The target is large ribosomal subunit protein uL24 from Bacteroidota.

Target sequence: MIKLHVKKGDNVVVIAGDHKSEQGKVLIVNVEKLTAIVEGVNLVSKHTRPNTENPKGGILKKEAPIHISNLKILDGKGKATRIGRKADEKTGKSVRYSKKTGEVIK

Starting minibinder sequence: NERIKEIAKRGKEFFDRLGMSKKDFLSMYEALLERLNEPEEYEDDPEEYEEIEEAEIGLRIYIYNKYFQ

Here is the predicted structure of the unmutated complex.
């Protein structure tokens, strides 16, 4: 079925749905629902009660979850790509790389 | 036909757990089709492409049974 391919800090592009072509950084990943919060993407209106940061409250825009199937990772050259894994030459640990460009993705 | 029944069963179990809206499942379906439209991207891992094909079939059946039956 569908498997998790994104992590916090990745830059991604939306490939389907109402937010197609939008780009942003992954802020939060829900591994159980396979969703992500992407900065600036899928903004919804939320009623905010008065609090210390917003004493008057009001309507704020906030990112809602988007399913990872709609996302592809952008590499350092800005290319939407699939991710491979390989051993880092220096540390021997597994690292992710762009299958499109070959660049390592942290 | 037995393969399709197995895909449908696995799909129902998987998609039921996601708790997504009809709109979200339709967006997911579009995303699967976009990926399947680039078969050359999967020449190095044809098993991944096959998994996406099965996900498309399972999701198509899931959407039909839940919303159009």
């Amino acid at each position: 079925m569908i498997k998790l391919h994104v992590k916090k800090g990745d830059n991604v592009v939306v490939i389907a749905g109402d937010h197609k072509s939008e780009q942003g950084k992954v802020l939060i990943v829900n591994v159980e629902k396979l969703t992500a919060i992407v900065e600036g993407v899928n903004l919804v209106s939320k009623h905010t009660r008065p609090n210390t940061e917003n004493p008057k409250g009001g309507i704020l825009k906030k990112e809602a979850p988007i399913h990872i199937s709609n996302l592809k990772i952008l590499d350092g050259k800005g290319k939407a790509t699939r991710i491979g894994r390989k051993a880092d030459e220096k540390t021997g640990k597994s690292v992710r790389y762009s299958k499109k460009t070959g660049e390592v993705i942290k | 036909n037995e393969r399709i029944k197995e895909i449908a069963k696995r799909g129902k179990e998987f998609f039921d757990r996601l708790g997504m809206s009809k709109k979200d499942f339709l967006s997911m379906y579009e995303a699967l089709l976009e990926r399947l439209n680039e078969p050359e991207e999967y020449e190095d891992d044809p098993e991944e492409y096959e998994e996406i094909e099965e996900a498309e079939i399972g999701l198509r059946i899931y959407i039909y049974n839940k919303y159009f039956q």

All structures and outcomes here are computed predictions, not measurements.

What happens when the starting binder, the first reference, receives both p.Glu34Asp in helix 2 and p.Glu54Arg in helix 3?

Result: Predicted affinity falls, and the reference is unchanged. Binder Glu34 forms a salt bridge with target Lys20, whereas the shorter Asp34 only grazes target Ile15. Binder Glu54 brushes target Met1, and Arg54 has no lasting contact. Because the mutations come together, neither can be blamed alone.

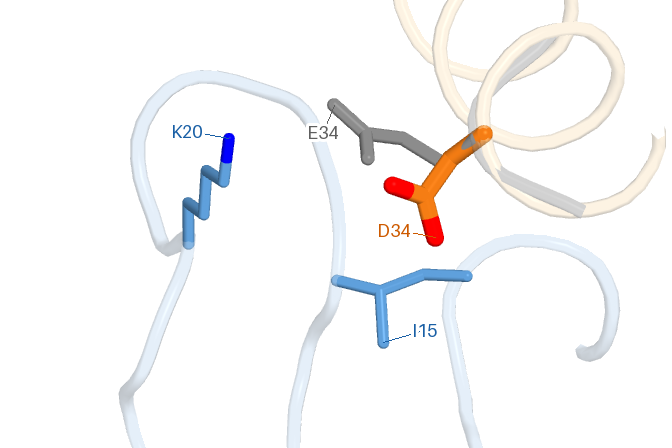
The p.Glu34Asp site with target Ile15 and Lys20, showing the old side chain in gray, the new one in orange and target residues in blue. Here and below, any dashes link polar atoms that lie close in one sampled model; the discussion ignores those that don't recur across predictions.

How does p.Ala31Thr, in helix 2, fare?

Result: The calculation strongly disfavors it. Binder Ala31 nestles against target Ile15 and Ser69, but with threonine no reliable binding arrangement emerges. A larger, branched side chain may not fit where the helix lies so close to the target.

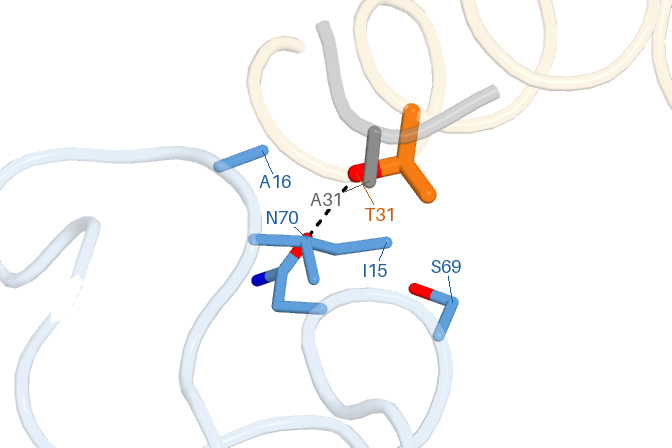
The p.Ala31Thr site with target Ile15, Ala16, Ser69 and Asn70.

What does p.Glu48Asp do in helix 3?

Result: Predicted affinity falls sharply. Binder Glu48 makes a salt bridge with target Arg82, and the variant cannot be placed on the target with confidence. Aspartate keeps the charge but is one carbon shorter, so reach may matter, at least in this version of the binder.

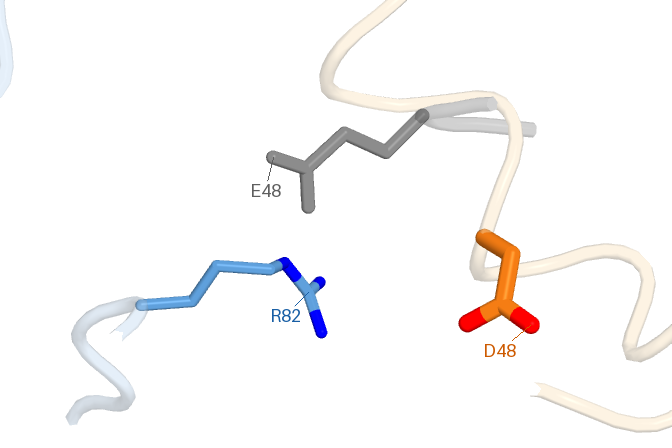
The p.Glu48Asp variant overlaid on the reference pose, with target Arg82.

What is the effect of p.Arg35Tyr in helix 2?

Result: It is predicted to be harmful. Binder Arg35 lies against target Ile15 and hydrogen-bonds to the backbone of target Ser69 and Leu71. Tyr35 keeps the Ile15 and Ser69 interactions and adds packing against target Lys72, but loses the bond to Leu71. Arginine's branched tip probably serves this stretch of backbone better than a lone hydroxyl can.

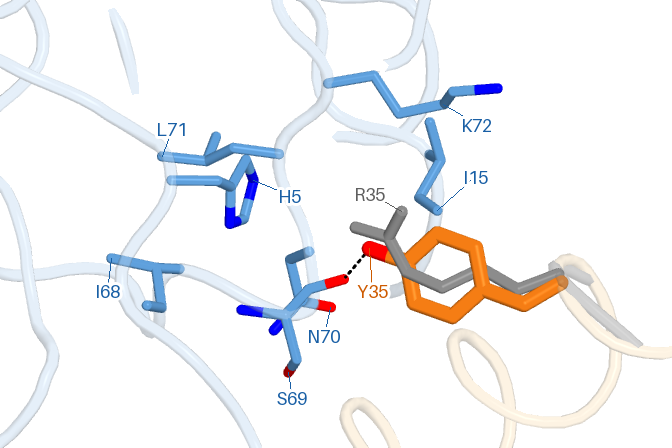
The p.Arg35Tyr site with nearby target residues, including Ile15, Ser69, Leu71 and Lys72.

How does the binder respond to p.Glu48Pro in helix 3?

Result: This variant is heavily disfavored by the calculation. Proline cannot reproduce the salt bridge from binder Glu48 to target Arg82, and the modelled complex becomes uncertain. Proline also lacks a backbone amide hydrogen, so a disturbed helix may add to the cost of the missing charge.

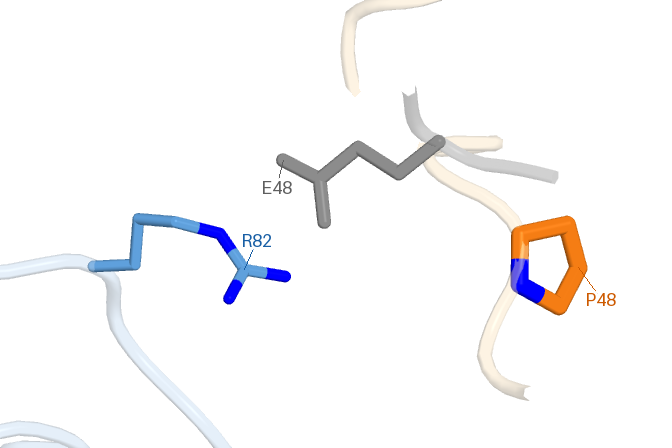
The p.Glu48Pro variant superimposed on the reference pose, beside target Arg82.

What follows from p.Ala55Ser, also in helix 3?

Result: There is a large drop in predicted affinity. The methyl group of binder Ala55 rests against target Met1, while the serine variant finds no dependable position on the target. A hydroxyl is plausibly a poor partner for the greasy methionine side chain, and serine also tends to support helices less well than alanine.

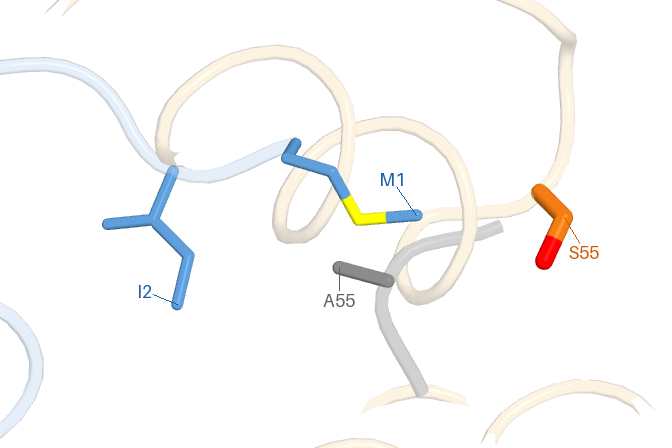
The p.Ala55Ser variant laid over the reference pose, with target Met1 and Ile2.

What about p.Glu54Ile, one position earlier in the same helix?

Result: The mutation is predicted to be very harmful. Binder Glu54 has only a glancing contact with target Met1, yet isoleucine leaves the binding mode unresolved. That contact does not explain so large an effect. One possibility is that a hydrophobic, beta-branched residue unsettles this part of the helix.

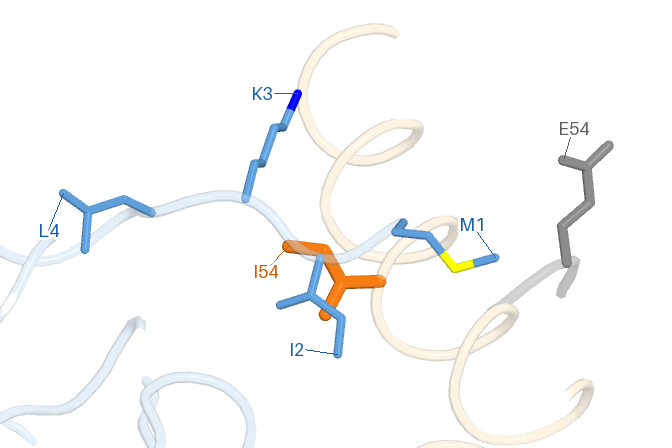
The p.Glu54Ile variant overlaid on the reference pose, with target Met1, Ile2, Lys3 and Leu4.

How does p.Phe14Val, in helix 1, compare with the reference?

Result: The calculation disfavors it. Binder Phe14 covers a hydrophobic patch formed by target Met1, Ile2 and Leu34, whereas Val14 scarcely reaches Met1. Binder Arg17 also loses its backbone hydrogen bond to target Lys33, and binder Met28 leaves target Ile2, which binder Ile52 now touches. Valine appears too small to fill the patch and hold the neighboring contacts in place.

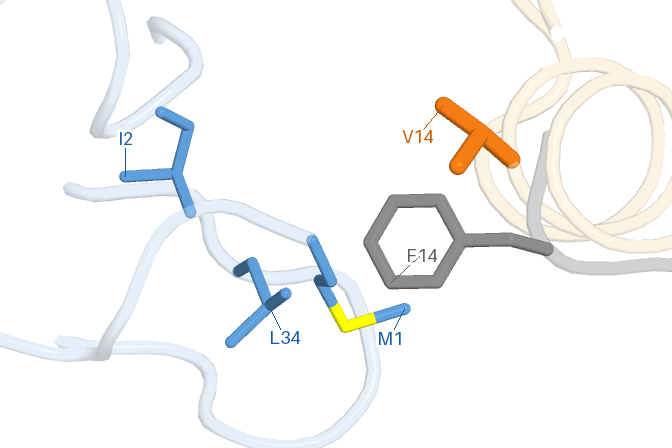
The p.Phe14Val site with target Met1, Ile2 and Leu34.

What happens with p.Glu34Tyr in helix 2?

Result: Predicted affinity rises, and this variant becomes the reference. Binder position 34 gives up its salt bridge with target Lys20, and the tyrosine settles against target Ile15. Binder Glu30 now pairs with Lys20 instead. The likely benefit is added hydrophobic packing while the lysine still has an acidic partner.

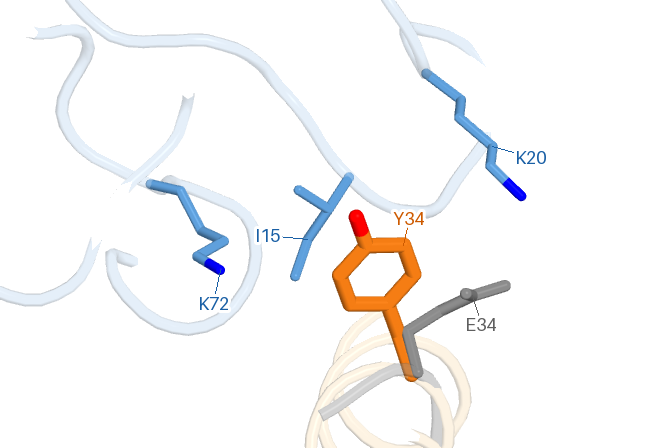
The p.Glu34Tyr site with target Ile15, Lys20 and Lys72.

With Tyr34 in the binder, what does the adjacent p.Arg35Gln do?

Result: It lowers predicted affinity. Binder Gln35 only skims target Ile15 and Ser69, without arginine's firm packing or its hydrogen bonds to the backbone of target Ser69 and Leu71. Glutamine can donate hydrogen bonds but seems too short to deliver them here. Like the tyrosine variant, it suggests that arginine's reach and geometry both matter.

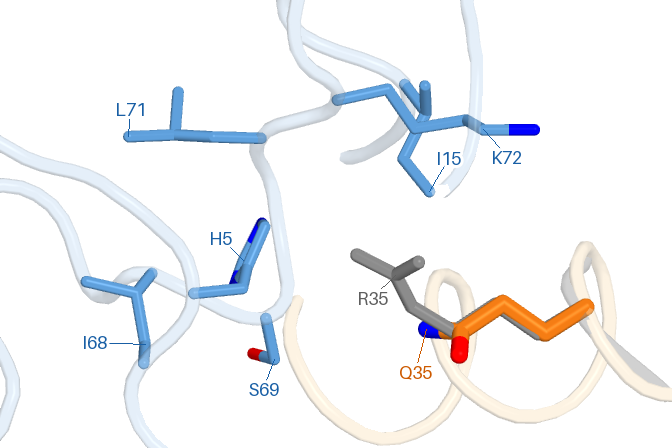
The p.Arg35Gln site with surrounding target residues, including Ile15, Ser69 and Leu71.

How does p.Leu33Ile, in helix 2, affect the design?

Result: It is predicted to be harmless but brings no clear gain, so the reference stands. Neither leucine nor isoleucine at binder position 33 keeps up a contact with the target. Exchanging similar hydrophobic residues outside the interface apparently matters little here.

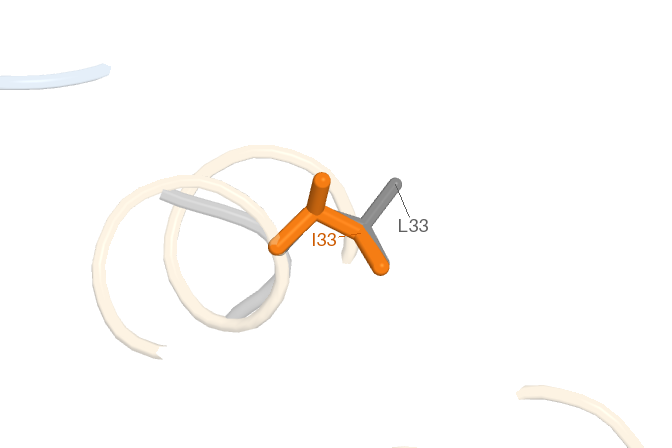
The p.Leu33Ile site, with no target residue close enough to draw.

What comes of p.Glu54Val in helix 3?

Result: Predicted affinity falls steeply. Binder Glu54 only brushes target Met1, but the valine variant yields no trustworthy complex. Valine shares isoleucine's beta branching and lack of charge, which supports the inference that such residues disturb the binder's own structure at this position.

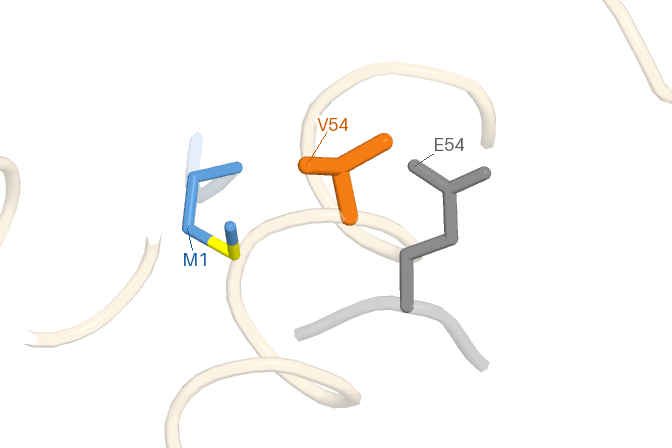
The p.Glu54Val variant superimposed on the reference pose, with target Met1.

What happens when p.Glu53Lys and p.Gly58Ala enter helix 3 together?

Result: The pair is favored by the calculation, and both join Tyr34 in the new reference. Binder position 53 has no persistent target contact before or after. Binder Gly58 has none either, but Ala58 meets target Met1. Alanine could add packing and steady the helix, while the charge reversal could act within the binder. No variant separates their contributions.

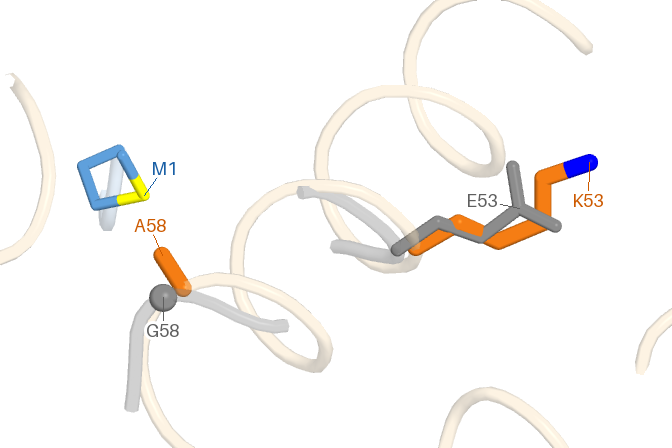
The p.Gly58Ala and p.Glu53Lys sites with target Met1.

What is the effect of p.Phe25Tyr in helix 2?

Result: Predicted affinity is about the same, and the mutation is not kept. Neither ring at binder position 25 engages the target steadily. Elsewhere, binder Leu18 gains a backbone hydrogen bond to target Lys33, but this brings no clear advantage.

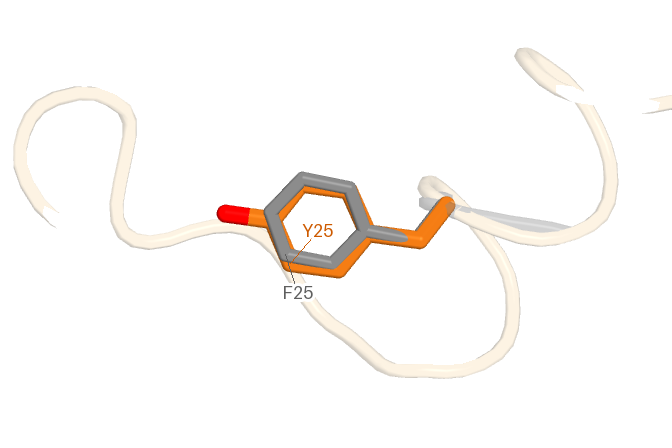
The p.Phe25Tyr site, with no target residue within drawing range.

How does p.Leu33Ile fare now that the binder also carries Lys53 and Ala58?

Result: The calculation is again indifferent, and the binder keeps Leu33. Both side chains remain without a stable target contact, so the changes in helix 3 seem to leave this position's role unaltered.

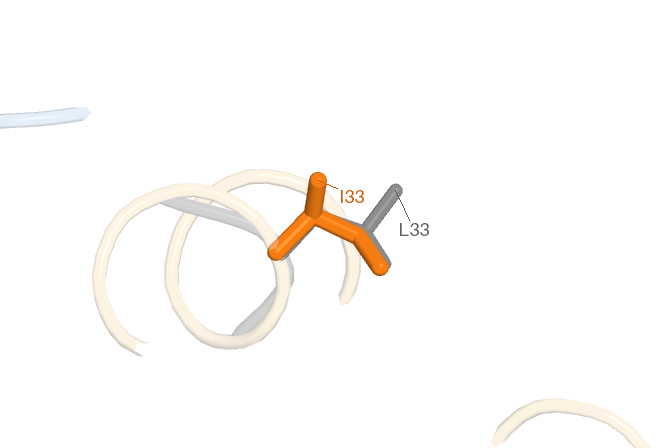
The p.Leu33Ile site in this reference, with no target residue near enough to show.

What does p.Glu48Lys do in helix 3?

Result: The mutation is predicted to be harmful. The salt bridge from binder Glu48 to target Arg82 gives way to a faint contact from Lys48. Binder Asp45 picks up a salt bridge with Arg82, while binder Leu18 loses its packing against target Lys33. A positive side chain probably suits this basic surface poorly, even with another acid stepping in.

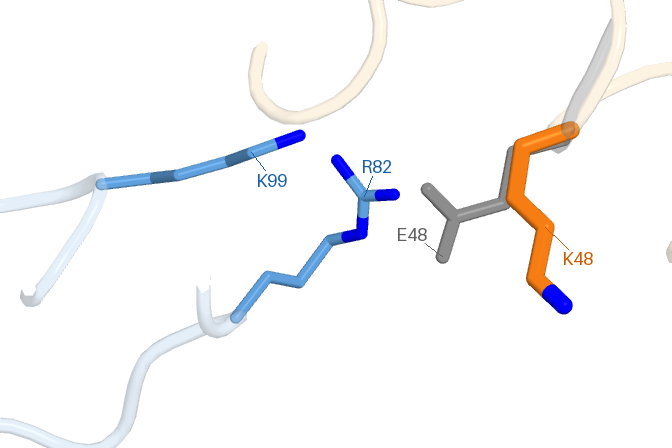
The p.Glu48Lys site with target Arg82 and Lys99.

What happens when p.Glu48Asp is made in the current reference?

Result: This time it is predicted to be harmless, though it is not carried forward. Binder Asp48 preserves the salt bridge that Glu48 makes with target Arg82, so the shorter acid can reach after all. The same mutation is strongly disfavored in the starting design. Perhaps the mutations adopted since then make the complex more tolerant, a reminder that an outcome can depend on the rest of the sequence.

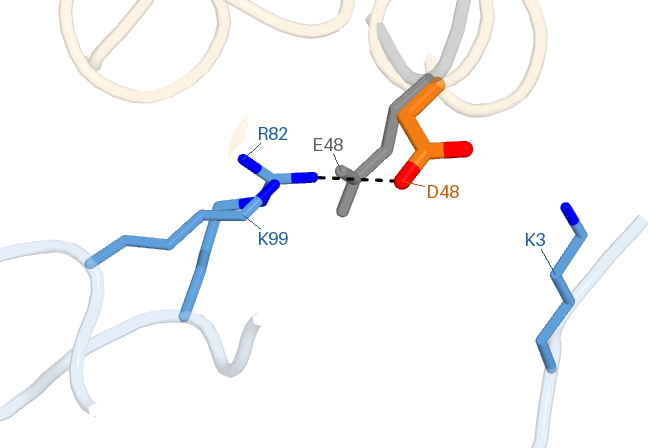
The p.Glu48Asp site with target Lys3, Arg82 and Lys99.

How does p.Glu38Pro, in the loop after helix 2, affect the design?

Result: It is predicted to be helpful, and the variant becomes the reference. Binder Glu38 forms a salt bridge with target Lys72, whereas Pro38 has no regular target contact. Binder Glu41 loses its salt bridge with target Lys100 but now leans against target Arg82, and binder Glu48 gains a salt bridge with target Lys99. The benefit is probably indirect, with proline restricting the loop to a shape that suits these contacts.

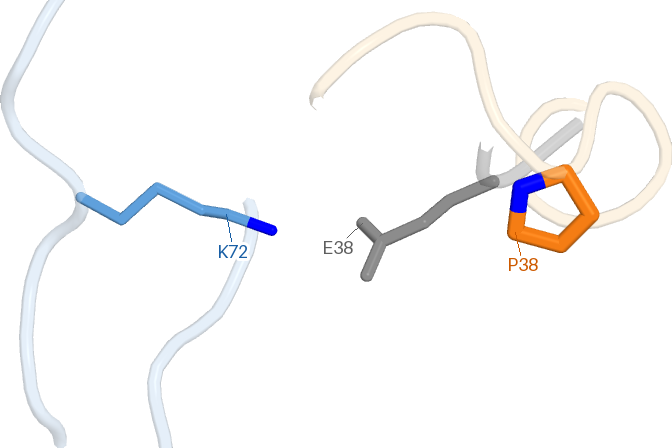
The p.Glu38Pro site with target Lys72.

This variant is the best design overall, carrying p.Glu34Tyr, p.Glu38Pro, p.Glu53Lys and p.Gly58Ala. The calculation strongly favors it over the start and models its interface with confidence.

Final sequence: NERIKEIAKRGKEFFDRLGMSKKDFLSMYEALLYRLNPPEEYEDDPEEYEEIKEAEIALRIYIYNKYFQ

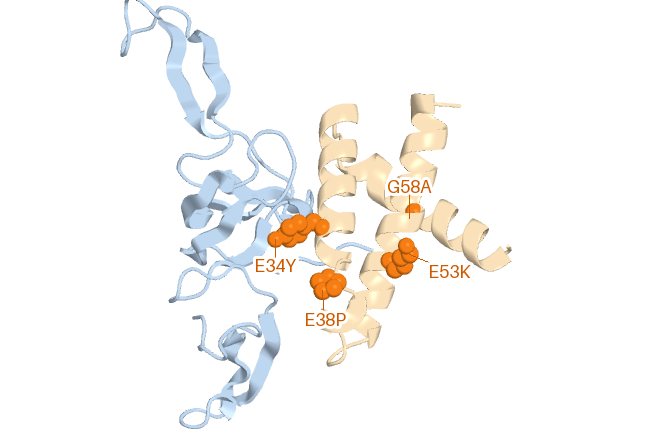
The whole final complex, with the target in pale blue, the binder in pale orange and side chains that differ from the start as orange spheres.

Against this target, the predictions favor nonpolar cover for Met1, Ile2 and Leu34. That means a large ring at binder Phe14 and a small nonpolar side chain at binder Ala55. In the final model, binder Arg10, Met28 and Ala58 also meet this patch, and binder Glu51 pairs with target Lys3 nearby.

Around target Ile15, they favor a compact Ala31, an aromatic Tyr34 and a long Arg35 on the binder, the last bonding to the backbone of target Ser69 and Leu71. Binder Lys23, Ser27 and Glu30 add polar contacts with target Asp18, Asn70 and Lys20 respectively, although no mutation tests them.

For the basic patch at target Arg82 and Lys99, they favor acidic partners, supplied by binder Asp44 and Glu48, with glutamate the safer acid at position 48. Proline is favored at binder position 38, even at the cost of a direct salt bridge.

The binder changes to avoid, by these predictions, are valine at 14, threonine at 31, tyrosine or glutamine at 35, lysine or proline at 48, beta-branched hydrophobic residues at 54 and serine at 55. Conservative swaps at 25 and 33, outside the interface, are expected to make little difference.